# Shaping a minibinder for a 16S rRNA aminocarboxypropyltransferase

The target is a 16S rRNA aminocarboxypropyltransferase, an RNA-modifying enzyme from TACK group archaea.

Target sequence, possibly a single domain: MKLQVLMFYQDDPKKCTAAKMVKFGLAQSIKKIGTKGLVLDPFSKNTLMSKDKSLINSIVGIDCSWNLADQAFSKKFNGIKRKLPPLLAGNPVNYAKLNKLTTVEALAASLFILGQKEQGLELLEKFKWGHTFYELNQNLFDEYLKLENEEQIELILKDYGLL

Starting 92-residue binder: YSDEEDELDEEDQREFARLFRRIMLLFKQMRKLVRGDDGDGEERLERFEELEREIKELMEEMRKYNPDLAEIFEERFKKALEEVRKAMDERA

Co-folded model of the target and the binder:
């Protein structure tokens, strides 16, 4: 799966997981999003599901701080917008917090949900905490791979004691 | 950020994640006991209480690796345990 990042170059370039992925050739830096690009947008009404793979030719992460996310995602972009189902962060800044993912975690999660496990693990391998992100969410990824509708998400979270 | 300095914290994070994932699996087993009709009710209740004790032990063990996060998740898991037990009692 082709991975792309749109970077806003906000005041923390040394901690930018998007920049690290581009440096290692794991993602391409872009300035325009194609019409078949899957945009990982936490404000979308539609949750990413495995069936979305047939609609897309790339996955696009928008790299910004969570403090500025409202401004970044208010811009009109091309592409197919999806949010991720609830996941636990593995990164050291937001460890185990729900839905506080880095760009690399968001891209890896989308790959797992779209059935691209090997590529998702390759991304996370560049980060010492990357394996922790996978381990924390392993059972959730197994469930989310099979999602058919949004109503299942609450039931899944209750089954695992997360609600 | 130096990757070598995070190595000791990294092992503690891995152990915390292992314990956390184990608790999640135990909750799923408890939910199956509430929904399932297998076996007699005395055996189901005995298994349920065994799972509940194991979850409480694992929550305490998580404190060894990250006491601040363990405290946060203990509150969430305590509420989840109360809900599952309530569902189990209503099954009777």
């Amino acid at each position: 799966m082709k991975l792309q990042v749109l970077m806003f170059y906000q005041d923390d370039p040394k901690k930018c997981t998007a920049a690290k992925m581009v440096k290692f050739g794991l993602a391409q830096s872009i300035k325009k999003i194609g019409t078949k690009g899957l945009v990982l947008d936490p404000f979308s009404k539609n949750t990413l599901m495995s069936k979305d793979k047939s609609l897309i030719n790339s996955i696009v992460g928008i790299d910004c701080s969570w403090n500025l996310a409202d401004q970044a995602f208010s811009k009109k972009f091309n592409g197919i917008k999806r949010k991720l189902p609830p996941l636990l962060a593995g990164n050291p800044v937001n460890y185990a917090k729900l839905n506080k993912l880095t760009t690399v975690e968001a891209l890896a999660a989308s790959l797992f949900i779209l059935g691209q496990k090997e590529q998702g693990l390759e991304l996370l391998e560049k980060f010492k905490w990357g394996h922790t992100f996978y381990e924390l969410n392993q059972n959730l990824f197994d469930e989310y791979l099979k999602l058919e509708n949004e109503e299942q998400i609450e039931l899944i979270l209750k089954d695992y004691g997360l609600l | 950020y130096s990757d070598e300095e995070d190595e000791l914290d990294e092992e503690d994070q891995r152990e915390f994640a292992r314990l956390f994932r184990r608790i999640m699996l135990l909750f799923k087993q408890m939910r199956k006991l509430v929904r399932g009709d297998d076996g007699d009710g005395e055996e189901r209740l005995e298994r349920f209480e065994e799972l509940e004790r194991e979850i409480k032990e694992l929550m305490e063990e998580m404190r060894k690796y990250n006491p601040d996060l363990a405290e946060i998740f203990e509150e969430r898991f305590k509420k989840a345990l109360e809900e599952v037990r309530k569902a189990m009692d209503e099954r009777a």

The site combines helical target residues, including H131, L136, L140, D159 and Y160, with loop residues such as L88, Y95, A96, K128, G161 and L162. The binder faces it mainly with helices 1 and 3.

All structures and outcomes here are computed predictions, not measurements. Each trial makes replacements in the binder and is compared with the parent, the best design so far.

## Trial 1: R31W+E49D

Q: What happens with tryptophan on helix 1 and a shorter acid on helix 2?

A: The design ranks better and becomes the parent. Binder R31 lay against target D159; W31 also reaches K158 and hydrogen-bonds to its backbone. Position 49 has no steady target contact either way, so the broad ring is the likelier cause.

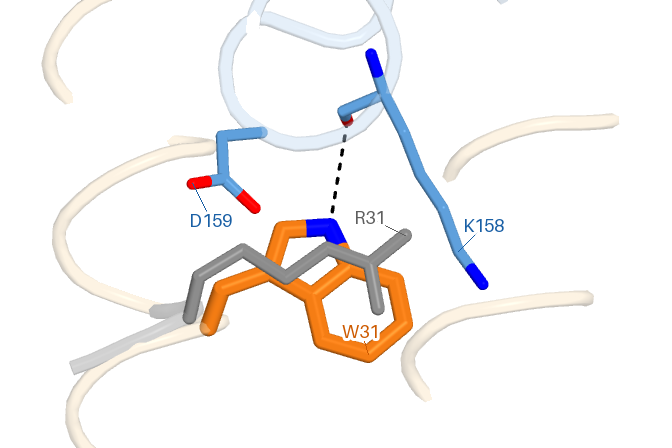
R31W beside target K158 and D159, with the old side chain gray, the new one orange and target residues blue. Throughout, dashed lines are the polar contacts of just the one model drawn; the text counts only contacts that most of the models share.

## Trial 2: E4Y+E5M+A80H

Q: Does it help to remove two loop acids and put histidine on helix 3?

A: The ranking is about level, and the parent stays. Binder Y4 ends a close approach to like-charged target D11, M5 settles on P92, and H80 hydrogen-bonds to the K158 backbone. The pose shifts, however, and binder Q13 and F77 lose packing, perhaps cancelling the gains.

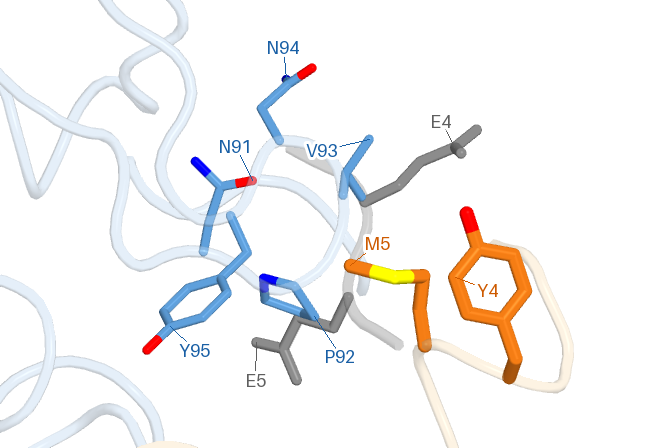
E5M and E4Y near target P92, V93 and Y95, with the old binder laid onto the new pose.

## Trial 3: F20Y+A80E

Q: How do an added hydroxyl on helix 1 and an acid on helix 3 fare?

A: The calculation strongly disfavors them. In the parent, binder F20 sits among target L88, L136 and L162, and A80 rests on G161. The variant cannot be placed reliably, so we can only infer that polar groups may suit these spots poorly.

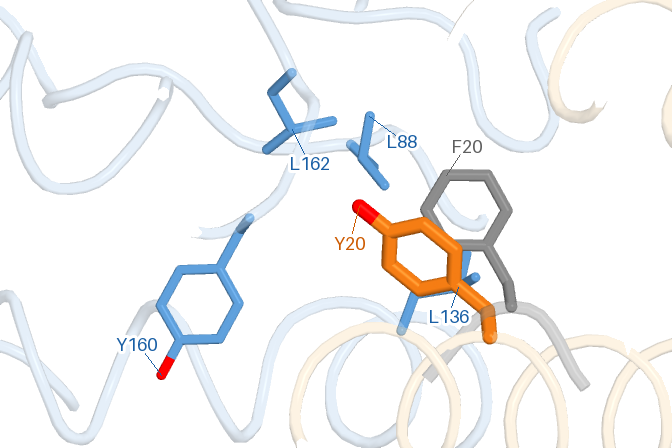
F20Y with target L88, L136, Y160 and L162.

## Trial 4: E4L+L25D+K28I

Q: What if leucine enters the loop while helix 1 gains aspartate and isoleucine?

A: This is a poorer predicted binder. Binder I28 still touches target Y160 but lacks lysine's salt bridge to E143 and hydrogen bonds to D159 and Y160, a plausible cost. D25 trades packing on target N139 for a hydrogen bond, and L4 makes no lasting contact.

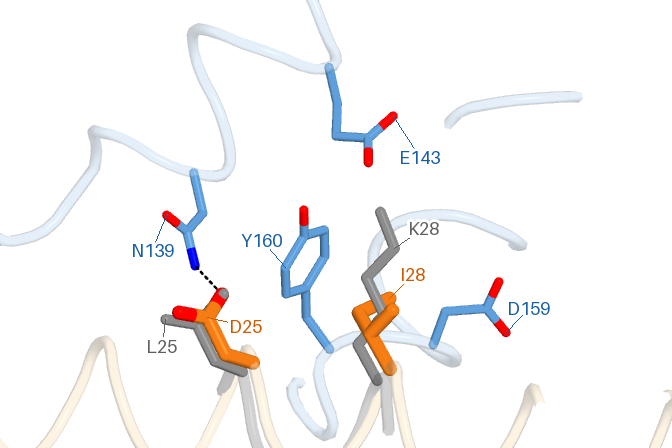
K28I and L25D with target N139, E143, D159 and Y160.

## Trial 5: R21A+F27T+F73W

Q: What comes of shrinking two helix 1 residues and enlarging a ring on helix 3?

A: A better predicted binder results, and it becomes the parent. Binder F73 touched target A96; W73 hydrogen-bonds to that backbone and reaches L88 and L162. A21 gives up target Q138, T27 keeps Y160 but not G161, and binder M24 and F77 gain L162. Fuller coverage of the leucines may explain the gain, though no replacement is tested alone.

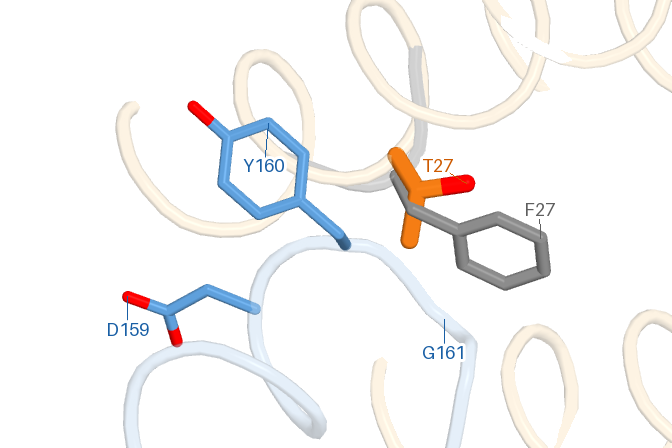
F27T with target D159, Y160 and G161.

## Trial 6: D6E+E10D

Q: Does the length of these two acids matter?

A: The ranking hardly moves, and the parent stays. Binder position 6 loses a glancing touch on target P92, D10 only grazes K128 where E10 packed, and R14 loses its salt bridge to E135. These contacts appear dispensable.

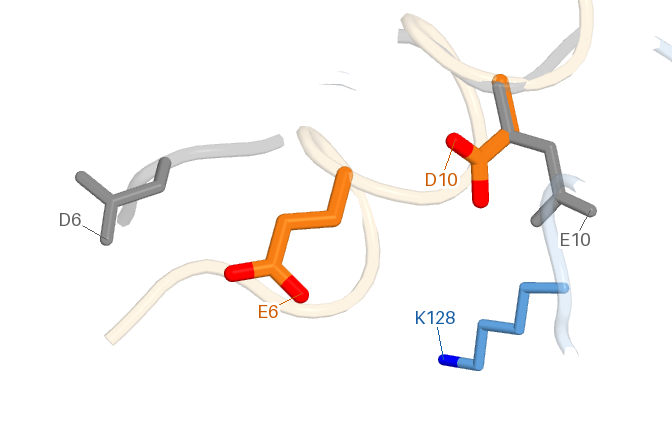
D6E and E10D with target K128, the old binder laid onto the new pose.

## Trial 7: E7A+F20Y

Q: How does tyrosine 20 fare alongside a loop alanine?

A: It ranks far worse. Binder A7 loses the salt bridge to target K128. Y20 touches the same leucines as F20, but binder M24 loses L162. With F20Y in both this trial and trial 3, a hydroxyl poorly accommodated among hydrocarbon side chains is a reasonable suspect.

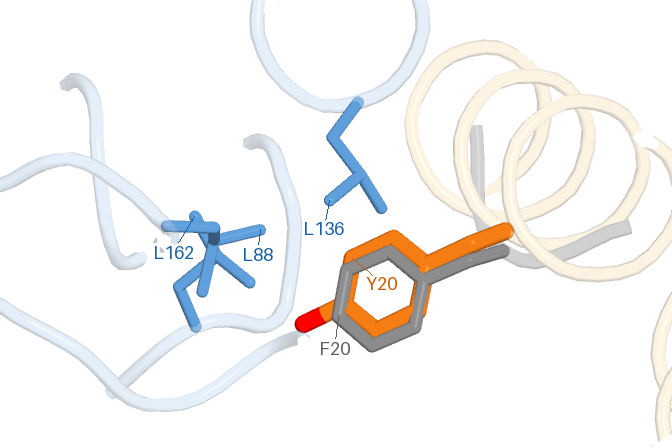
F20Y among target L88, L136 and L162.

## Trial 8: D6E+W73M+R76H

Q: What do methionine and histidine on helix 3 bring, together with a longer loop acid?

A: The calculation disfavors the set. Binder M73 keeps none of tryptophan's contacts, and H76 merely brushes target G161, whereas R76 lay along L162 and L163. D6E was tolerated in trial 6, which points to the helix 3 losses.

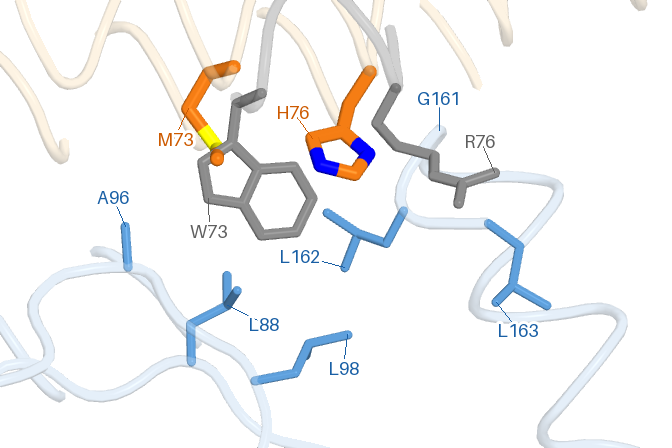
W73M and R76H near target L88, A96, G161, L162 and L163.

## Trial 9: M24F+R35K+F77Y

Q: What follows from aromatic replacements on helices 1 and 3, plus lysine for arginine?

A: The design is a much poorer predicted binder. Binder F24 exchanges target L140 for L88, the pose shifts, and F20 loses L162. K35 keeps the salt bridge to D159, while Y77 leaves L162 and hydrogen-bonds to the Y160 backbone. A rigid ring may fit less easily than flexible methionine at 24.

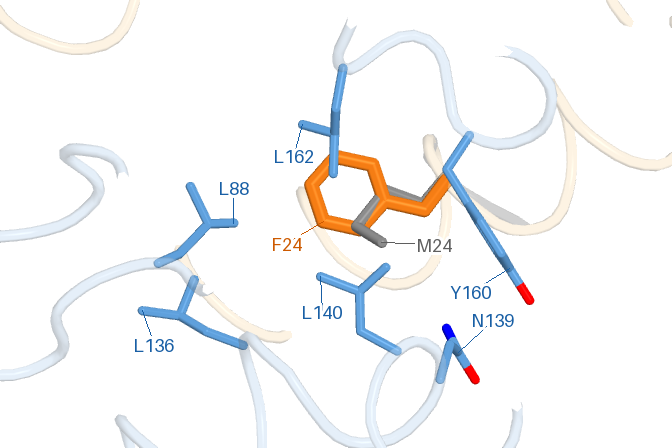
M24F with target L88, L136, L140, Y160 and L162.

## Trial 10: E10D+F20R

Q: Can helix 1 take arginine at 20 and a shorter acid at 10?

A: The pair ranks far worse. Of the target leucines, binder R20 retains only L88; the pose shifts and D10 leaves K128. Since E10D was tolerated earlier, a charge in the hydrophobic patch is the probable problem.

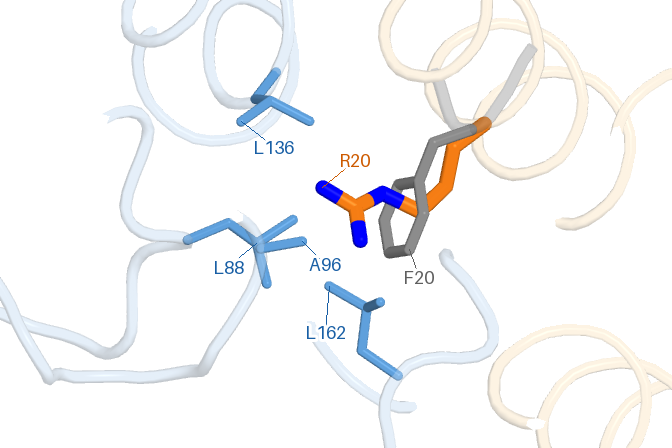
F20R with target L88, A96, L136 and L162.

## Trial 11: E7A+T27I+R35A

Q: What if two charged residues become alanine and a threonine becomes isoleucine?

A: The calculation shows no clear preference, so the parent stays. Binder A7 and A35 give up salt bridges to target K128 and D159, while I27 adds G161 to its Y160 contact. Neither bridge seems essential, which strengthens the case against F20Y in trial 7.

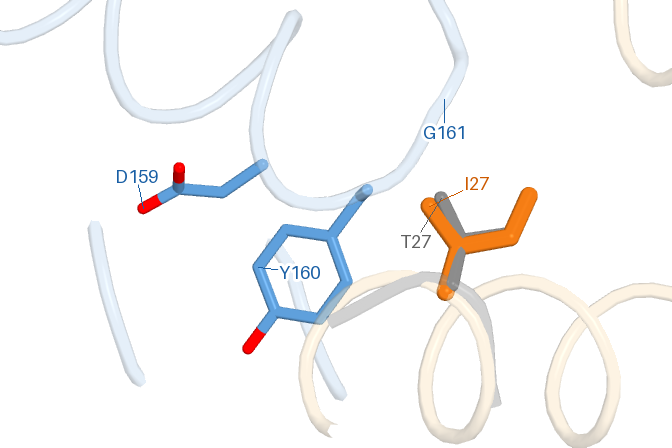
T27I with target D159, Y160 and G161.

## Trial 12: R35N+L69W+F77T

Q: How does moving a ring along helix 3 work out, with asparagine at 35?

A: The design ranks worse. Binder W69 keeps target Y95 but swaps A96 for K97. T77 loses phenylalanine's packing on G161 and L162, and N35 loses the D159 bridge. That bridge was expendable in trial 11, so helix 3 more likely bears the cost.

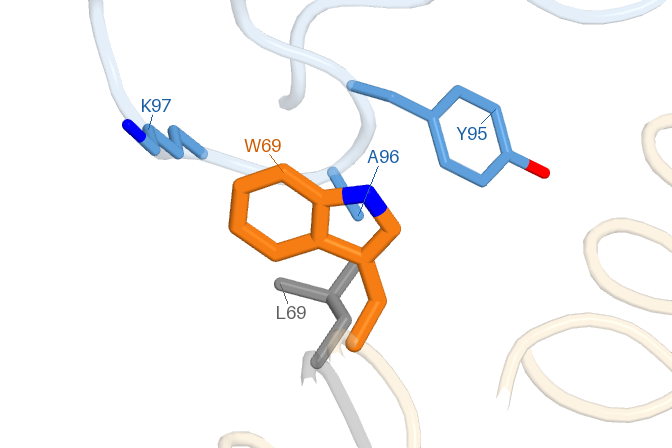
L69W with target Y95, A96 and K97.

## Trial 13: E10A+A80L

Q: What about trimming position 10 and enlarging position 80?

A: The predicted binding is poorer. Binder A10 barely reaches target K128. L80 still meets G161, but binder W73 loses L88 and its A96 hydrogen bond. Leucine may disturb helix 3, although histidine at 80 was tolerated in an earlier parent, so size alone is no explanation.

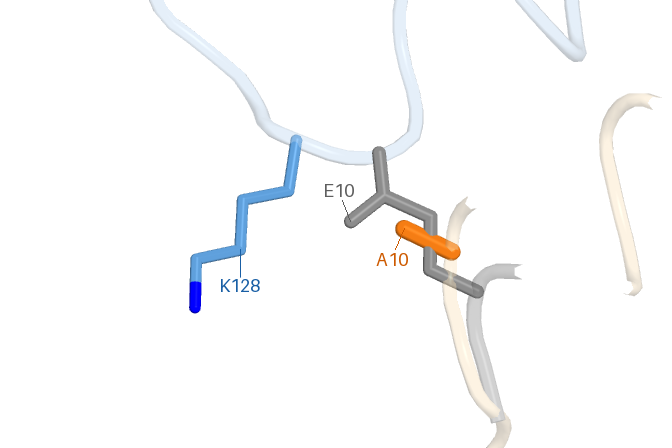
E10A beside target K128.

## Trial 14: F20W+L69M

Q: Is a larger ring at 20 useful, paired with methionine at 69?

A: The pair is disfavored. Binder W20 contacts the same leucines, yet M24 and F77 both lose target L162, suggesting that the ring crowds its neighbors. M69 keeps A96 but leaves Y95, which may also contribute.

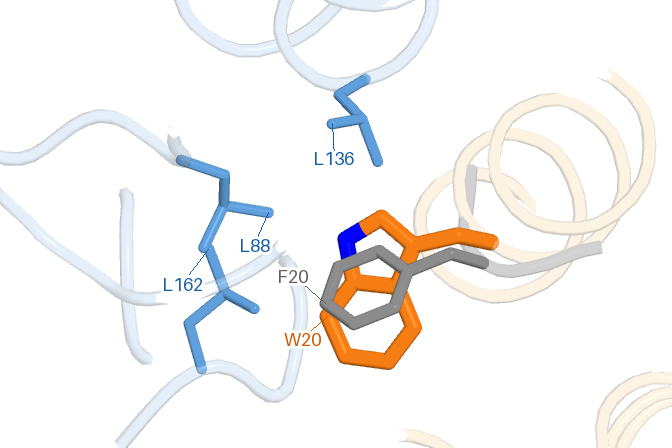
F20W among target L88, L136 and L162.

## Trial 15: Y1M+D6H+F77Y

Q: What do two loop replacements and tyrosine at 77 do?

A: They rank about even with the parent, which stays. Binder M1 and H6 lose contacts with target K14 and P92. Y77 again trades L162 for a hydrogen bond to the Y160 backbone. Its tolerance here casts more suspicion on M24F in trial 9.

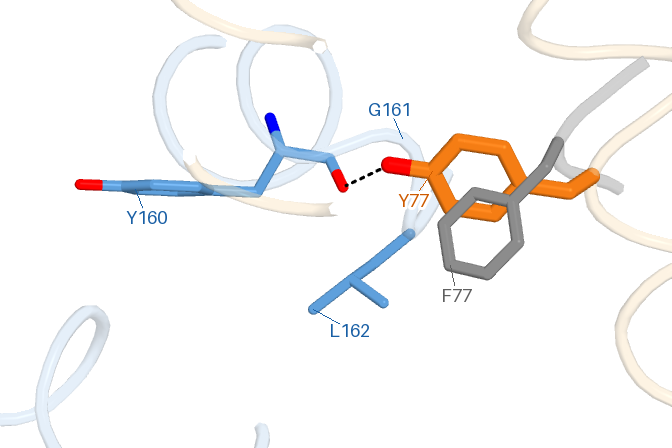
F77Y with target Y160, G161 and L162.

## Trial 16: Y1F+R14E+W73Y

Q: How does a charge reversal on helix 1 fare with two aromatic swaps?

A: The ranking is essentially unchanged, and the parent stays. Binder E14 still hydrogen-bonds to target H131 but now sits near like-charged E135. F1 leaves K14, and Y73 keeps the A96 hydrogen bond while losing the leucines. The contacts do not explain why this costs so little.

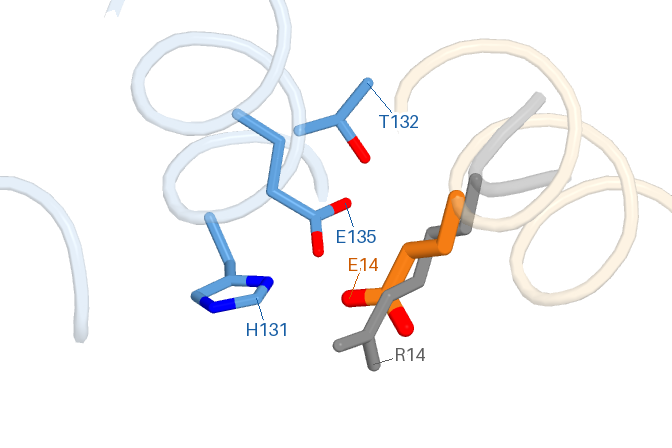
R14E with target H131, T132 and E135.

## Trial 17: F16L+A17G

Q: What happens when neighboring helix 1 residues both shrink?

A: The calculation strongly disfavors the result. Binder L16 still meets target Y95, but G17 scarcely touches L136, where alanine packed, and F20 loses L162. Glycine may leave a gap and loosen the helix, though losing the ring at 16 could matter too.

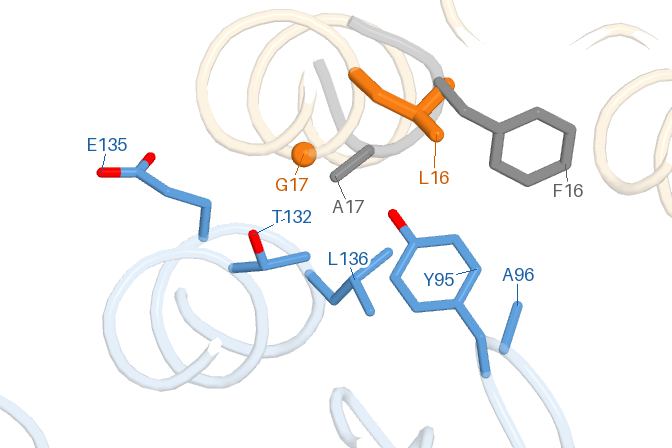
A17G and F16L with target Y95, A96, E135 and L136.

## What the predictions favor

The best design comes from trial 5 and carries R21A+F27T+R31W+E49D+F73W. It ranks far better than the start, with a confidently predicted interface.

Final sequence: YSDEEDELDEEDQREFARLFARIMLLTKQMWKLVRGDDGDGEERLERFDELEREIKELMEEMRKYNPDLAEIWEERFKKALEEVRKAMDERA

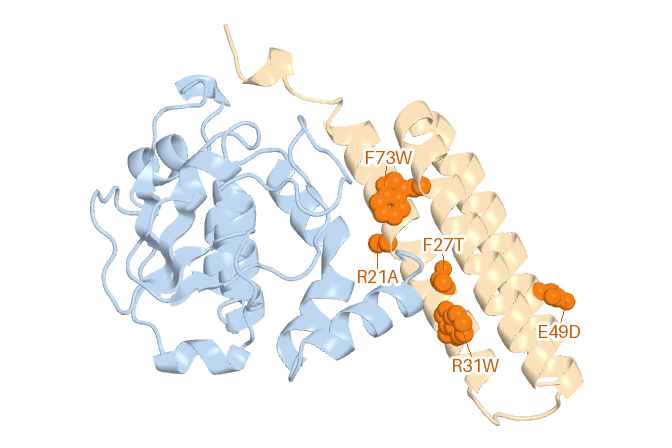
The final complex, with the target pale blue, the binder pale orange and side chains that differ from the start as orange spheres.

Because replacements came in groups, the preferences for single positions are inferences. The predictions chiefly favor close hydrophobic packing around target L88, L136 and L162. That means phenylalanine at binder position 20 and flexible methionine at 24, with F16 against target Y95 and A17 against L136.

On helix 3, they favor L69, the long R76, a small A80, an aromatic at 77, and a ring at 73 that can hydrogen-bond to the target A96 backbone. On helix 1, K28 supplies a positive charge for target E143, and W31 covers D159. The salt bridges from binder positions 7, 14 and 35 appear optional.

Avoid tyrosine, arginine or tryptophan at 20, phenylalanine at 24, a nonpolar residue at 28, shrinking 16 and 17 together, and replacements that pull helix 3 away from the target's leucines.